Side-chain substitutions in a minibinder for a MerR-type domain

The target was an HTH merR-type domain-containing protein from Lactobacillaceae.

Target sequence: MEEKYSKEDIQDYSDRVHKLMQDLDLSIGIGGLSRTCNVPQSKIRYWEQKGYIRCQKGDKNTSHRYPYSSIIKVELIKSFLNSGYTLTKAAEKAEVFDKTGSLLHRIAKQRFNCIDVINERPAIDMGPLKDDPDKHVYFVDYDGDLEAQIIKKS

Starting binder sequence: SILFHFIFYLYFARVEIIFKLYIDALKKSGEFSDDEIQEKADKLAEKLILKYKKKAKKLAKELQ

Modelled complex:
């Protein structure tokens, strides 16, 4: 039993949280994907058969899990279909958006430092400025509207 | 519209971070099996995704 926290324990916890943020792969089942996107399961399975939607590792026939990015991709395909594109074209356009979306994901992974509270509002500390390390970029949540701020750390 | 999807994607990034923290907290509690944690995660995820989809639609309409 550890009687009090040490600097080594705090660093170990921080390293574990960092690994969790990198390695935890979130997924959703086909029922949840169908309900959140309002697209019938049969259409999702058809799009998967065509290669437009990719199932996460699936050795079991009844265990179809989809990465969370599939939610956005299904919504994009649906939106392009509603705009009059063919399914093949809609899927092509959705794939282009998915490729640019990986950059946004890398921003979240590389710049995420911690969750914080600024002026009694939830905030994300995105880490220091390169040329002024006493200042950090923050995203502060104003009731669902994220505002970028530069905040000096003491 | 494409604006809706951009807004929804940004909200989605927030959900992912919060969700990883939520799952880690459940694992550390020791109160739940892996199957129970997955079930709780699926229920919460569906609720939050639908909530932020609705918010993204509203914001996209207001910005047009």
């Amino acid at each position: 039993m550890e009687e009090k926290y040490s600097k080594e324990d705090i660093q170990d916890y921080s390293d574990r949280v960092h690994k969790l943020m990198q390695d935890l792969d979130l997924s959703i089942g086909i029922g949840g994907l169908s309900r959140t996107c309002n697209v019938p399961q049969s259409k999702i399975r058809y799009w998967e058969q065509k290669g437009y939607i990719r199932c996460q590792k699936g050795d079991k026939n009844t265990s179809h899990r989809y990465p969370y990015s599939s939610i956005i991709k299904v919504e994009l395909i649906k939106s392009f279909l509603n705009s009059g594109y063919t399914l093949t074209k809609a899927a092509e356009k959705a794939e282009v958006f998915d490729k640019t979306g990986s950059l946004l994901h890398r921003i979240a992974k590389q710049r995420f430092n911690c969750i914080d509270v600024i002026n009694e509002r939830p905030a994300i500390d995105m880490g220091p400025l390169k040329d002024d390390p006493d200042k950090h970029v923050y995203f502060v949540d104003y009731d669902g509207d994220l505002e970028a701020q530069i905040i000096k750390k003491s | 519209s494409i604006l809706f999807h951009f807004i929804f994607y940004l909200y989605f990034a927030r959900v992912e971070i919060i969700f990883k923290l939520y799952i880690d907290a459940l694992k550390k509690s020791g109160e739940f099996s892996d199957d129970e944690i997955q079930e709780k995660a699926d229920k919460l995820a569906e609720k939050l995704i639908l909530k932020y989809k609705k918010k993204a639609k509203k914001l996209a309409k207001e910005l047009q």

Every structure here, and every gain, loss or tie in binding, was computed rather than measured.

The first design changed A to F at position 13, in the binder's first helix, where alanine had no steady contact with the target. Once this substitution was in the sequence, predicted affinity was about the same. F13 reached target M21, H105 and A108, but these contacts brought no clear benefit, and the starting binder remained the current lead.

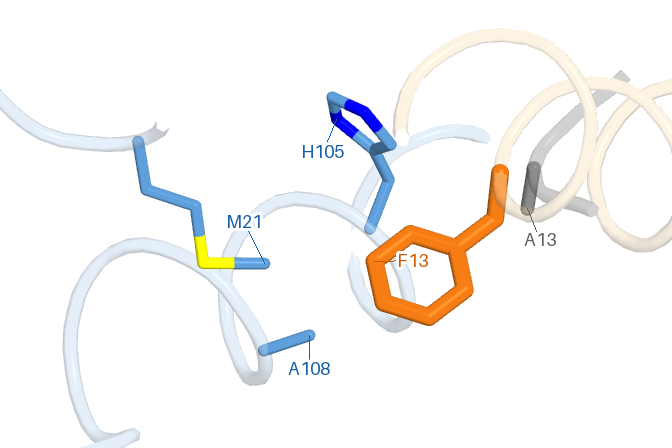
A to F at position 13, with the old side chain gray, the new one orange, and target M21, H105 and A108 blue. Throughout, dashed lines are the polar contacts of just the one model drawn; the text counts only contacts that most of the models share.

Next came K to R at position 53, in the second helix. The lysine hydrogen-bonded to the backbone of target T36 and formed a salt bridge with target E75, close to the target's like-charged K78. Predicted binding after this substitution deteriorated. The complex could not be modelled reliably, but since arginine kept the charge, its bulkier tip may have been the problem.

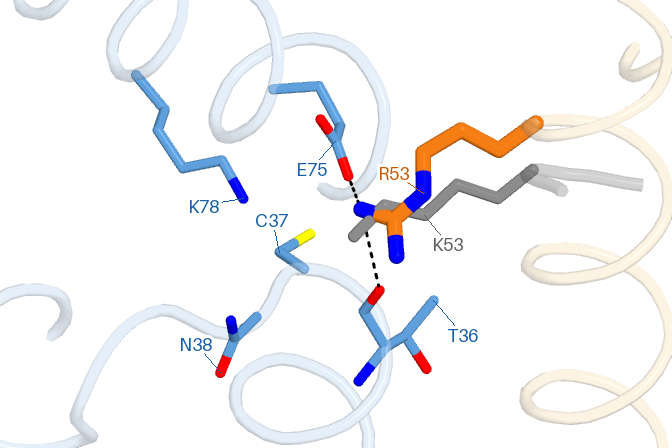
K to R at position 53, beside target T36, E75 and K78.

The third design paired R to K at position 14 with L to Q at position 50. R14 had no steady partner, while L50 rested on target T36. With both in place, predicted binding fell. No dependable structure emerged; a more polar residue against T36 was a plausible cause, though neither substitution was tried alone.

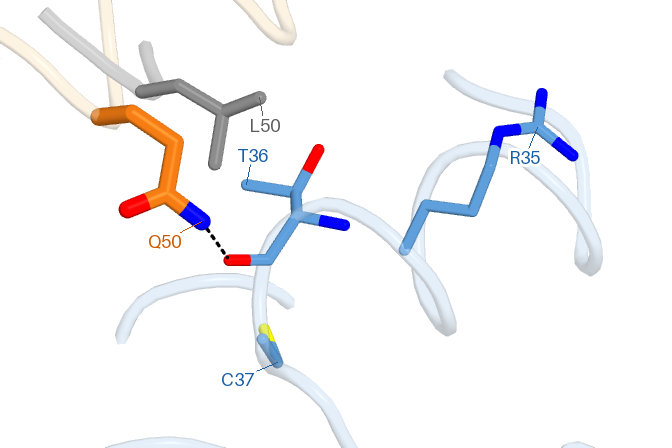
L to Q at position 50, near target R35, T36 and C37.

Another pair followed, L to Y at position 21 and D to F at position 24. The leucine made no lasting contact, and the aspartate formed a salt bridge with target R16. Once both were in, expected affinity was roughly unchanged. The binder's placement was uncertain, leaving the tie unexplained, and neither substitution was kept.

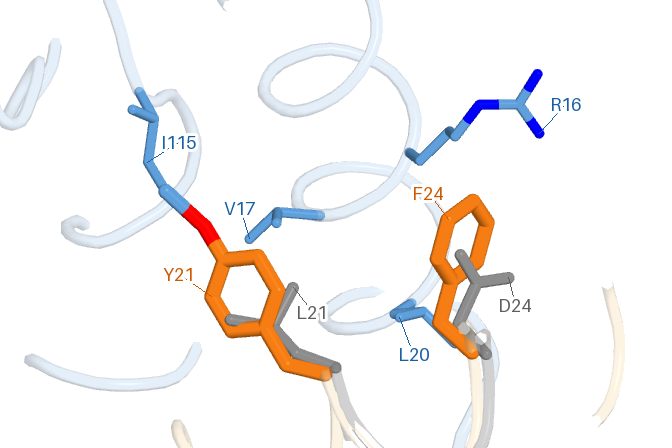
L to Y at position 21 and D to F at position 24, near target R16 and L20.

The next design changed F to R at position 19, where the ring lay against target L26 and Y68. Modelled binding of the target weakened. The arginine's contacts could not be established, but a charge would probably be unwelcome beside those largely nonpolar side chains.

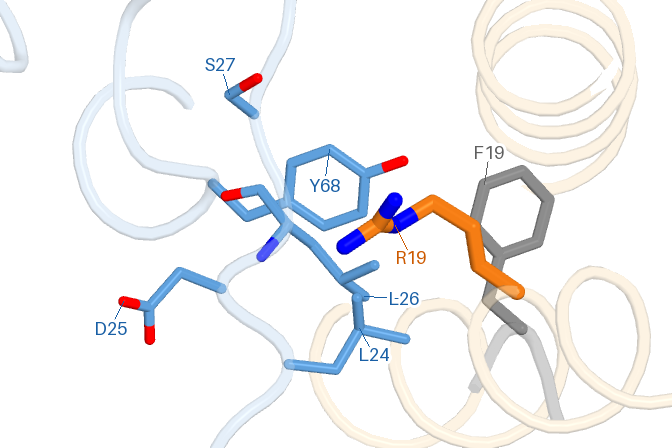
F to R at position 19, laid onto the earlier design's pose near target L26 and Y68.

Y to P at position 9 then came together with F to V at position 12. Y9 had touched target I72 and G101, and F12 had touched target Y68, I71 and I72. With the pair in place, predicted binding rose sharply, and this design became the current lead. P9 still met target I72, and V12 met target Y68 and I72. Binder H5 gained a hydrogen bond to target S79 and binder F8 reached target E75, while binder F19 lost its packing. Removing two large rings may have let the helix settle better, despite proline's tendency to disturb helices, but the credit could not be divided between them.

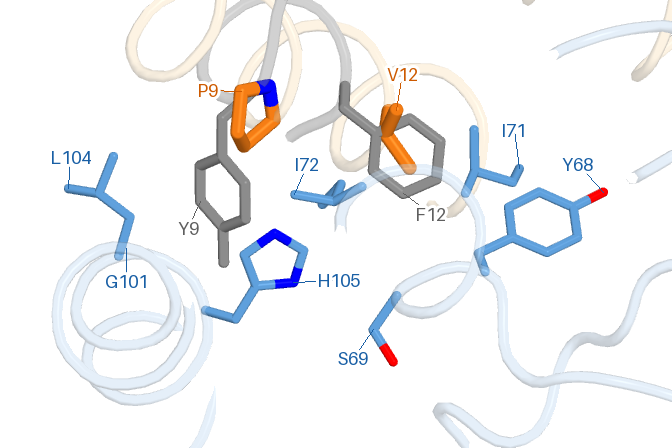
Y to P at position 9 and F to V at position 12, facing target Y68, I71 and I72.

A to F at position 13 returned on this new background, where the alanine only grazed target H105. Once phenylalanine was in the sequence, predicted affinity was higher, making this the current lead. F13 lay against target L24, H105 and A108, and binder V12 and E16 gained contacts nearby. Since the same substitution had been neutral earlier, the ring probably needed the fit created by the changes at positions 9 and 12.

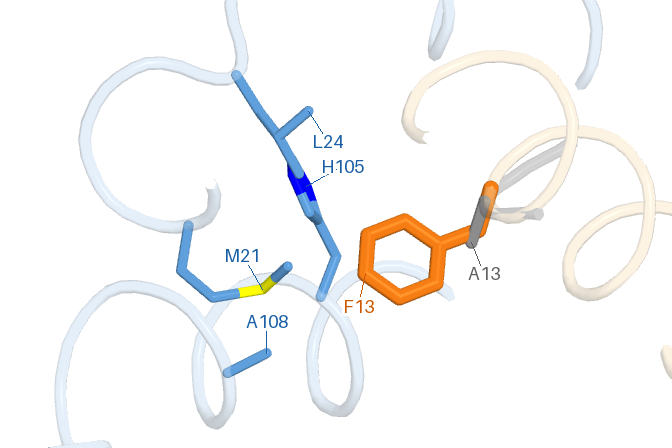
A to F at position 13, among target M21, L24, H105 and A108.

The following design changed I to L at position 17, which touched target M21 and L24. Computed binding deteriorated. The leucine kept only M21, and binder I23 lost its contact with target L26. The two isomers are similarly hydrophobic, so the difference probably lay in where the side chain branches.

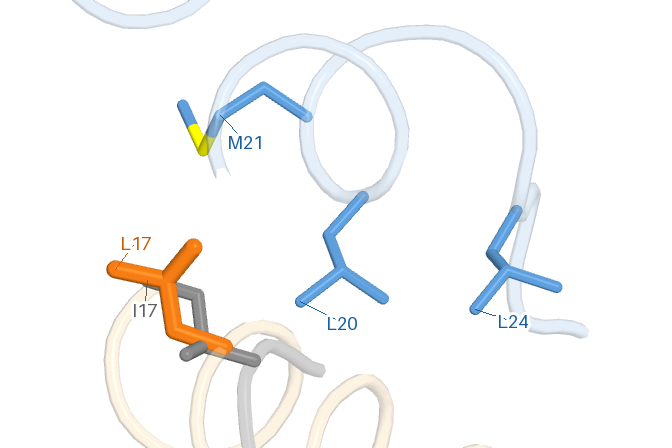
I to L at position 17, beside target L20, M21 and L24.

Then came E to V at position 16. The glutamate lay along target L24, L26 and Y68 and hydrogen-bonded to the L26 backbone. With valine in place, predicted binding fell steeply. There was no trustworthy model of the complex, but a short, nonpolar side chain cannot make that hydrogen bond, a likely part of the loss.

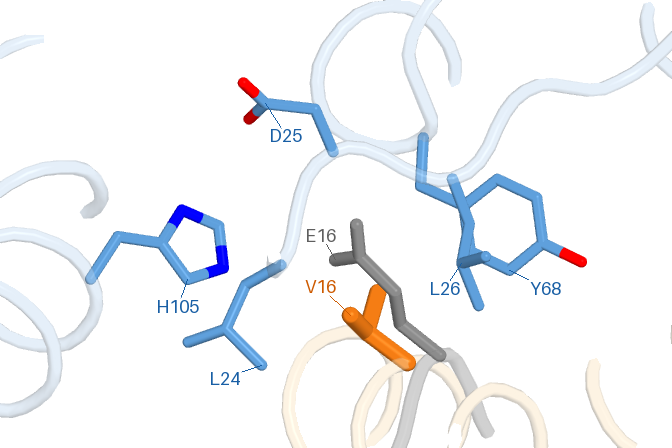
E to V at position 16, near target L24, L26 and Y68.

E to D at position 46 shortened a side chain that rested on target R35 and T36 and formed a salt bridge with R35. Once aspartate was in, expected affinity was much lower. The salt bridge survived, but the packing against both residues disappeared. Charge alone was apparently not enough without glutamate's extra length.

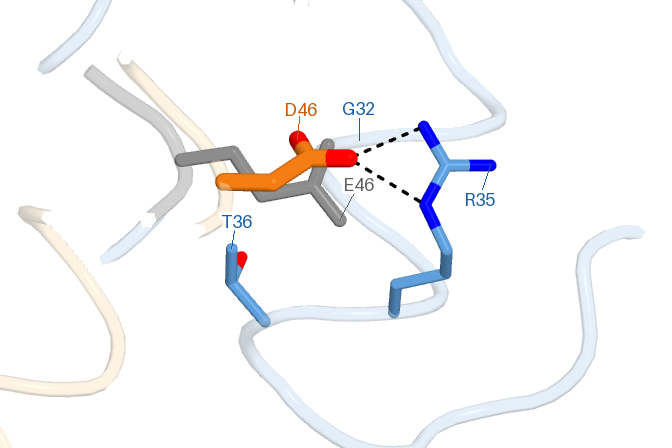
E to D at position 46, facing target G32, R35 and T36.

The next design changed I to F at position 23, which leaned on target L26. Predicted binding of the target worsened. F23 found no steady partner, and binder E16 lost its hydrogen bond to the target's L26 backbone. The ring may have fitted poorly enough to disturb the contacts around that loop.

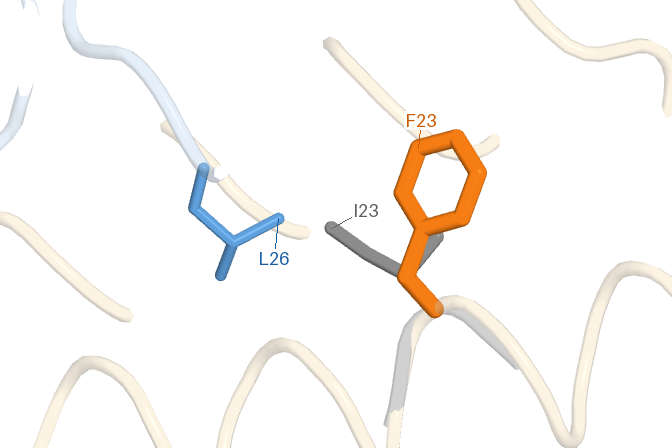
I to F at position 23, beside target L26.

A to I at position 45 was combined with L to K at position 50. The alanine only brushed target Y68, and the leucine sat on target T36. With both in place, modelled binding dropped sharply. I45 packed against target Y68 and I71, but binder V12 lost its contact with Y68, and K50 hardly reached target R35 and T36. Crowding at position 45, a positive charge near R35, or both could have been responsible.

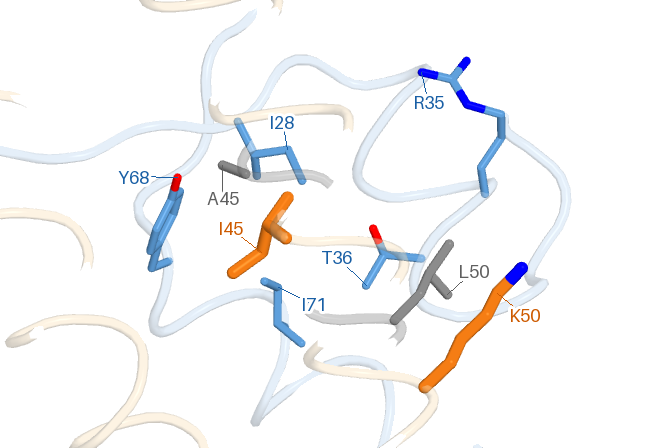
A to I at position 45 and L to K at position 50, with target R35, T36, Y68 and I71.

L to D at position 21 replaced a residue that, in the current lead, touched target L20. Once this substitution was made, predicted affinity was lower. The aspartate scarcely met L20, suggesting that a short, charged side chain was a poor replacement at a hydrophobic contact.

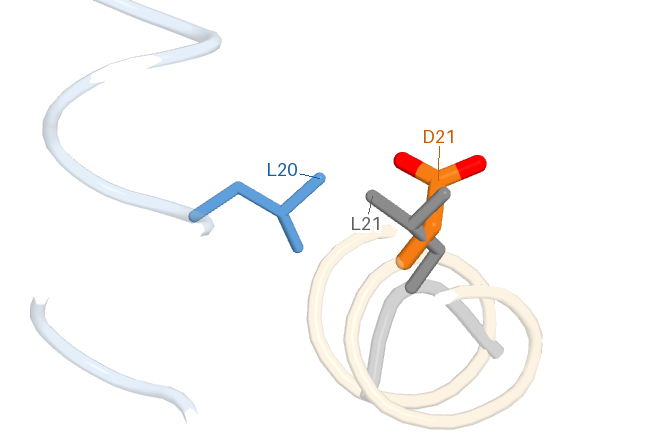
L to D at position 21, next to target L20.

Another design changed V to L at position 12, where valine nestled against target Y68, I71 and I72. Computed binding declined. The leucine kept I71 and I72 but lost Y68, and binder F8 came away from target I72 and E75. This spot seemed to have little room for a larger side chain.

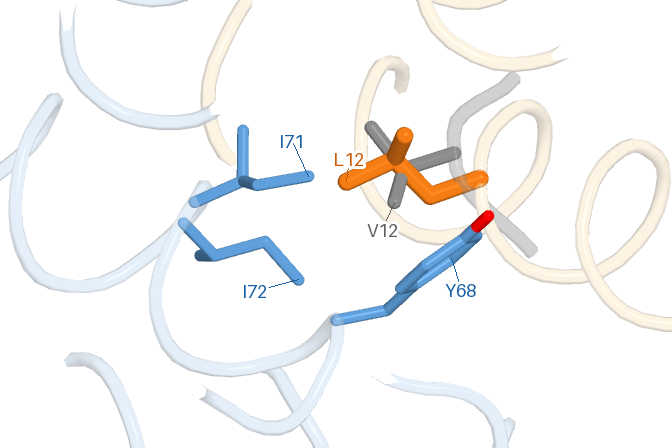
V to L at position 12, against target Y68, I71 and I72.

I to L at position 17 was next joined with L to K at position 50. The isoleucine touched target M21 and L24, and the leucine touched target T36. With these in place, predicted binding fell. L17 contacted target L20, M21 and L24, while K50 lay against target T36 and R35, bringing two positive charges together. The substitution at 17 had already been unfavorable alone, so any added cost of that repulsion was unclear.

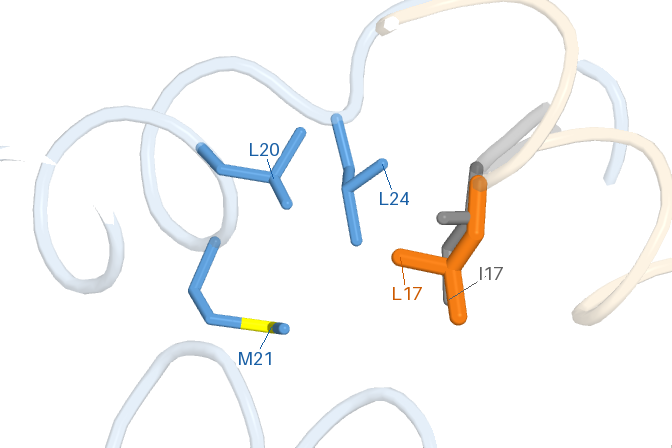
I to L at position 17, with target L20, M21 and L24.

The next pair was L to M at position 10 and K to Y at position 53. L10 touched target L104, and K53 held its hydrogen bond to target T36 and salt bridge with target E75. Once both were in the sequence, expected affinity was far lower. The binder could not be placed with confidence. Losing the salt bridge was a reasonable suspect, though the methionine may also have contributed.

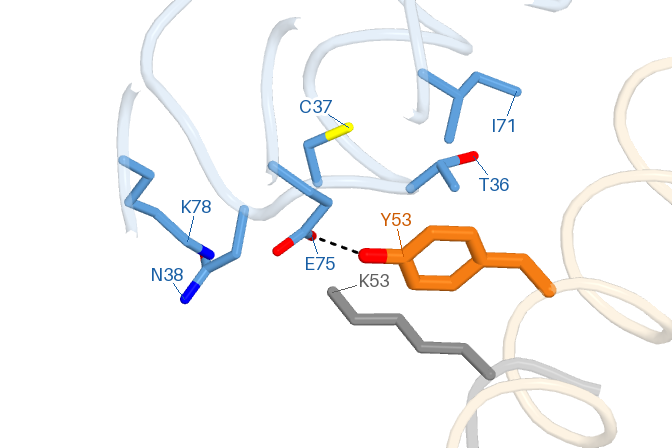
K to Y at position 53, near target T36, E75 and K78.

K to M at position 20 altered a side chain that stretched across target L20, D23, L24 and L26. Predicted binding after the substitution deteriorated. Methionine touched the same residues, although binder V12 lost target I71 and binder I23 lost target L26. The local contacts did not explain the result; perhaps lysine's charge helped near the acidic D23.

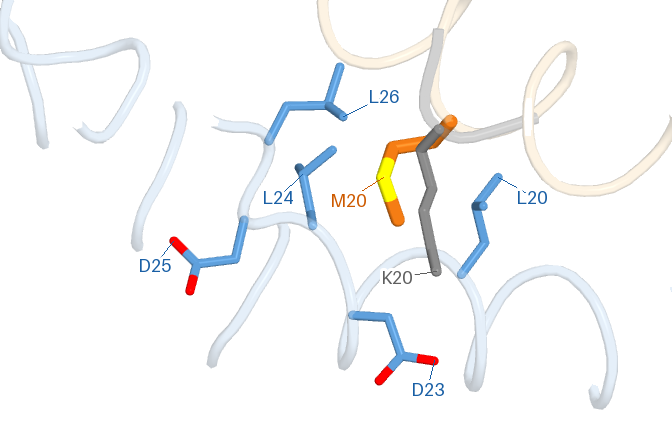
K to M at position 20, across target L20, D23, L24 and L26.

Then came F to V at position 19, where the ring by now only skimmed target L26. With valine in place, predicted binding rose, and this design became the current lead. V19 packed against L26, and binder E16 gained a salt bridge with target K109, while contacts around target Y68, I71 and I72 shifted. Given the earlier arginine result, the position appeared to suit something compact and nonpolar.

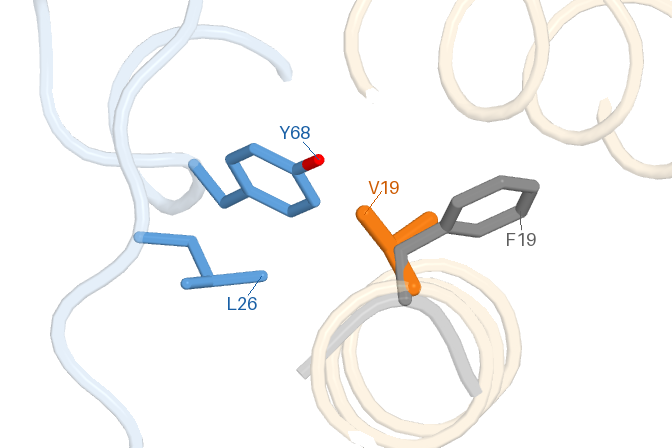
F to V at position 19, near target L26 and Y68.

V to F at position 19 was then paired with D to Y at position 42. The valine rested on target L26, and the aspartate formed a salt bridge with target R65. Once both were in, predicted affinity was much lower. F19 still touched L26, and Y42 packed against target L26 and S27 and hydrogen-bonded to S27 and R65. However, the R65 salt bridge was gone, and binder E16 lost both its hydrogen bond to the L26 backbone and its salt bridge with target K109. Undoing the valine probably explained some of the loss, and the tyrosine may have added to it.

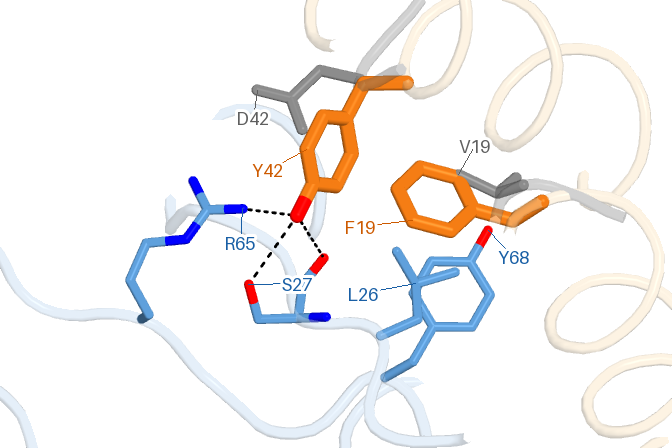
D to Y at position 42 and V to F at position 19, with target L26, S27, R65 and Y68.

The best design overall carried Y to P at position 9, F to V at position 12, A to F at position 13 and F to V at position 19. Its complex was modelled with confidence, and its predicted binding was far better than that of the starting binder.

Final binder sequence: SILFHFIFPLYVFRVEIIVKLYIDALKKSGEFSDDEIQEKADKLAEKLILKYKKKAKKLAKELQ

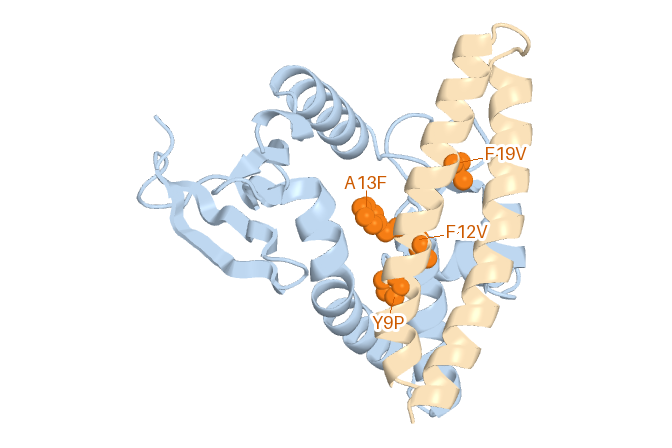
The whole final complex, with the target pale blue, the binder pale orange and the side chains that differ from the start as orange spheres.

On the binder's first helix, the predictions favored hydrophobic side chains of well-matched size: compact P9 and V12, as a pair, against target I72 and Y68; an aromatic F13, with that pair present, against target H105 and A108; and branched I17, V19 and I23 along the target loop carrying L24 and L26. That loop also favored the binder's long, charged E16, which bonded to its backbone, and K20. On the second helix, they favored keeping D42, E46 and K53 opposite target R65, R35 and E75 respectively, with a nonpolar L50 on target T36, though positions 42 and 50 were only changed alongside others.

The predictions argued against extra bulk at binder positions 12, 19 and 23, arginine at 19 or aspartate at 21, and shortening either of those glutamates. Even conservative substitutions at 17, 46 and 53 lowered predicted binding, so this target appeared to want side chains with the proper reach and shape as well as matching chemistry.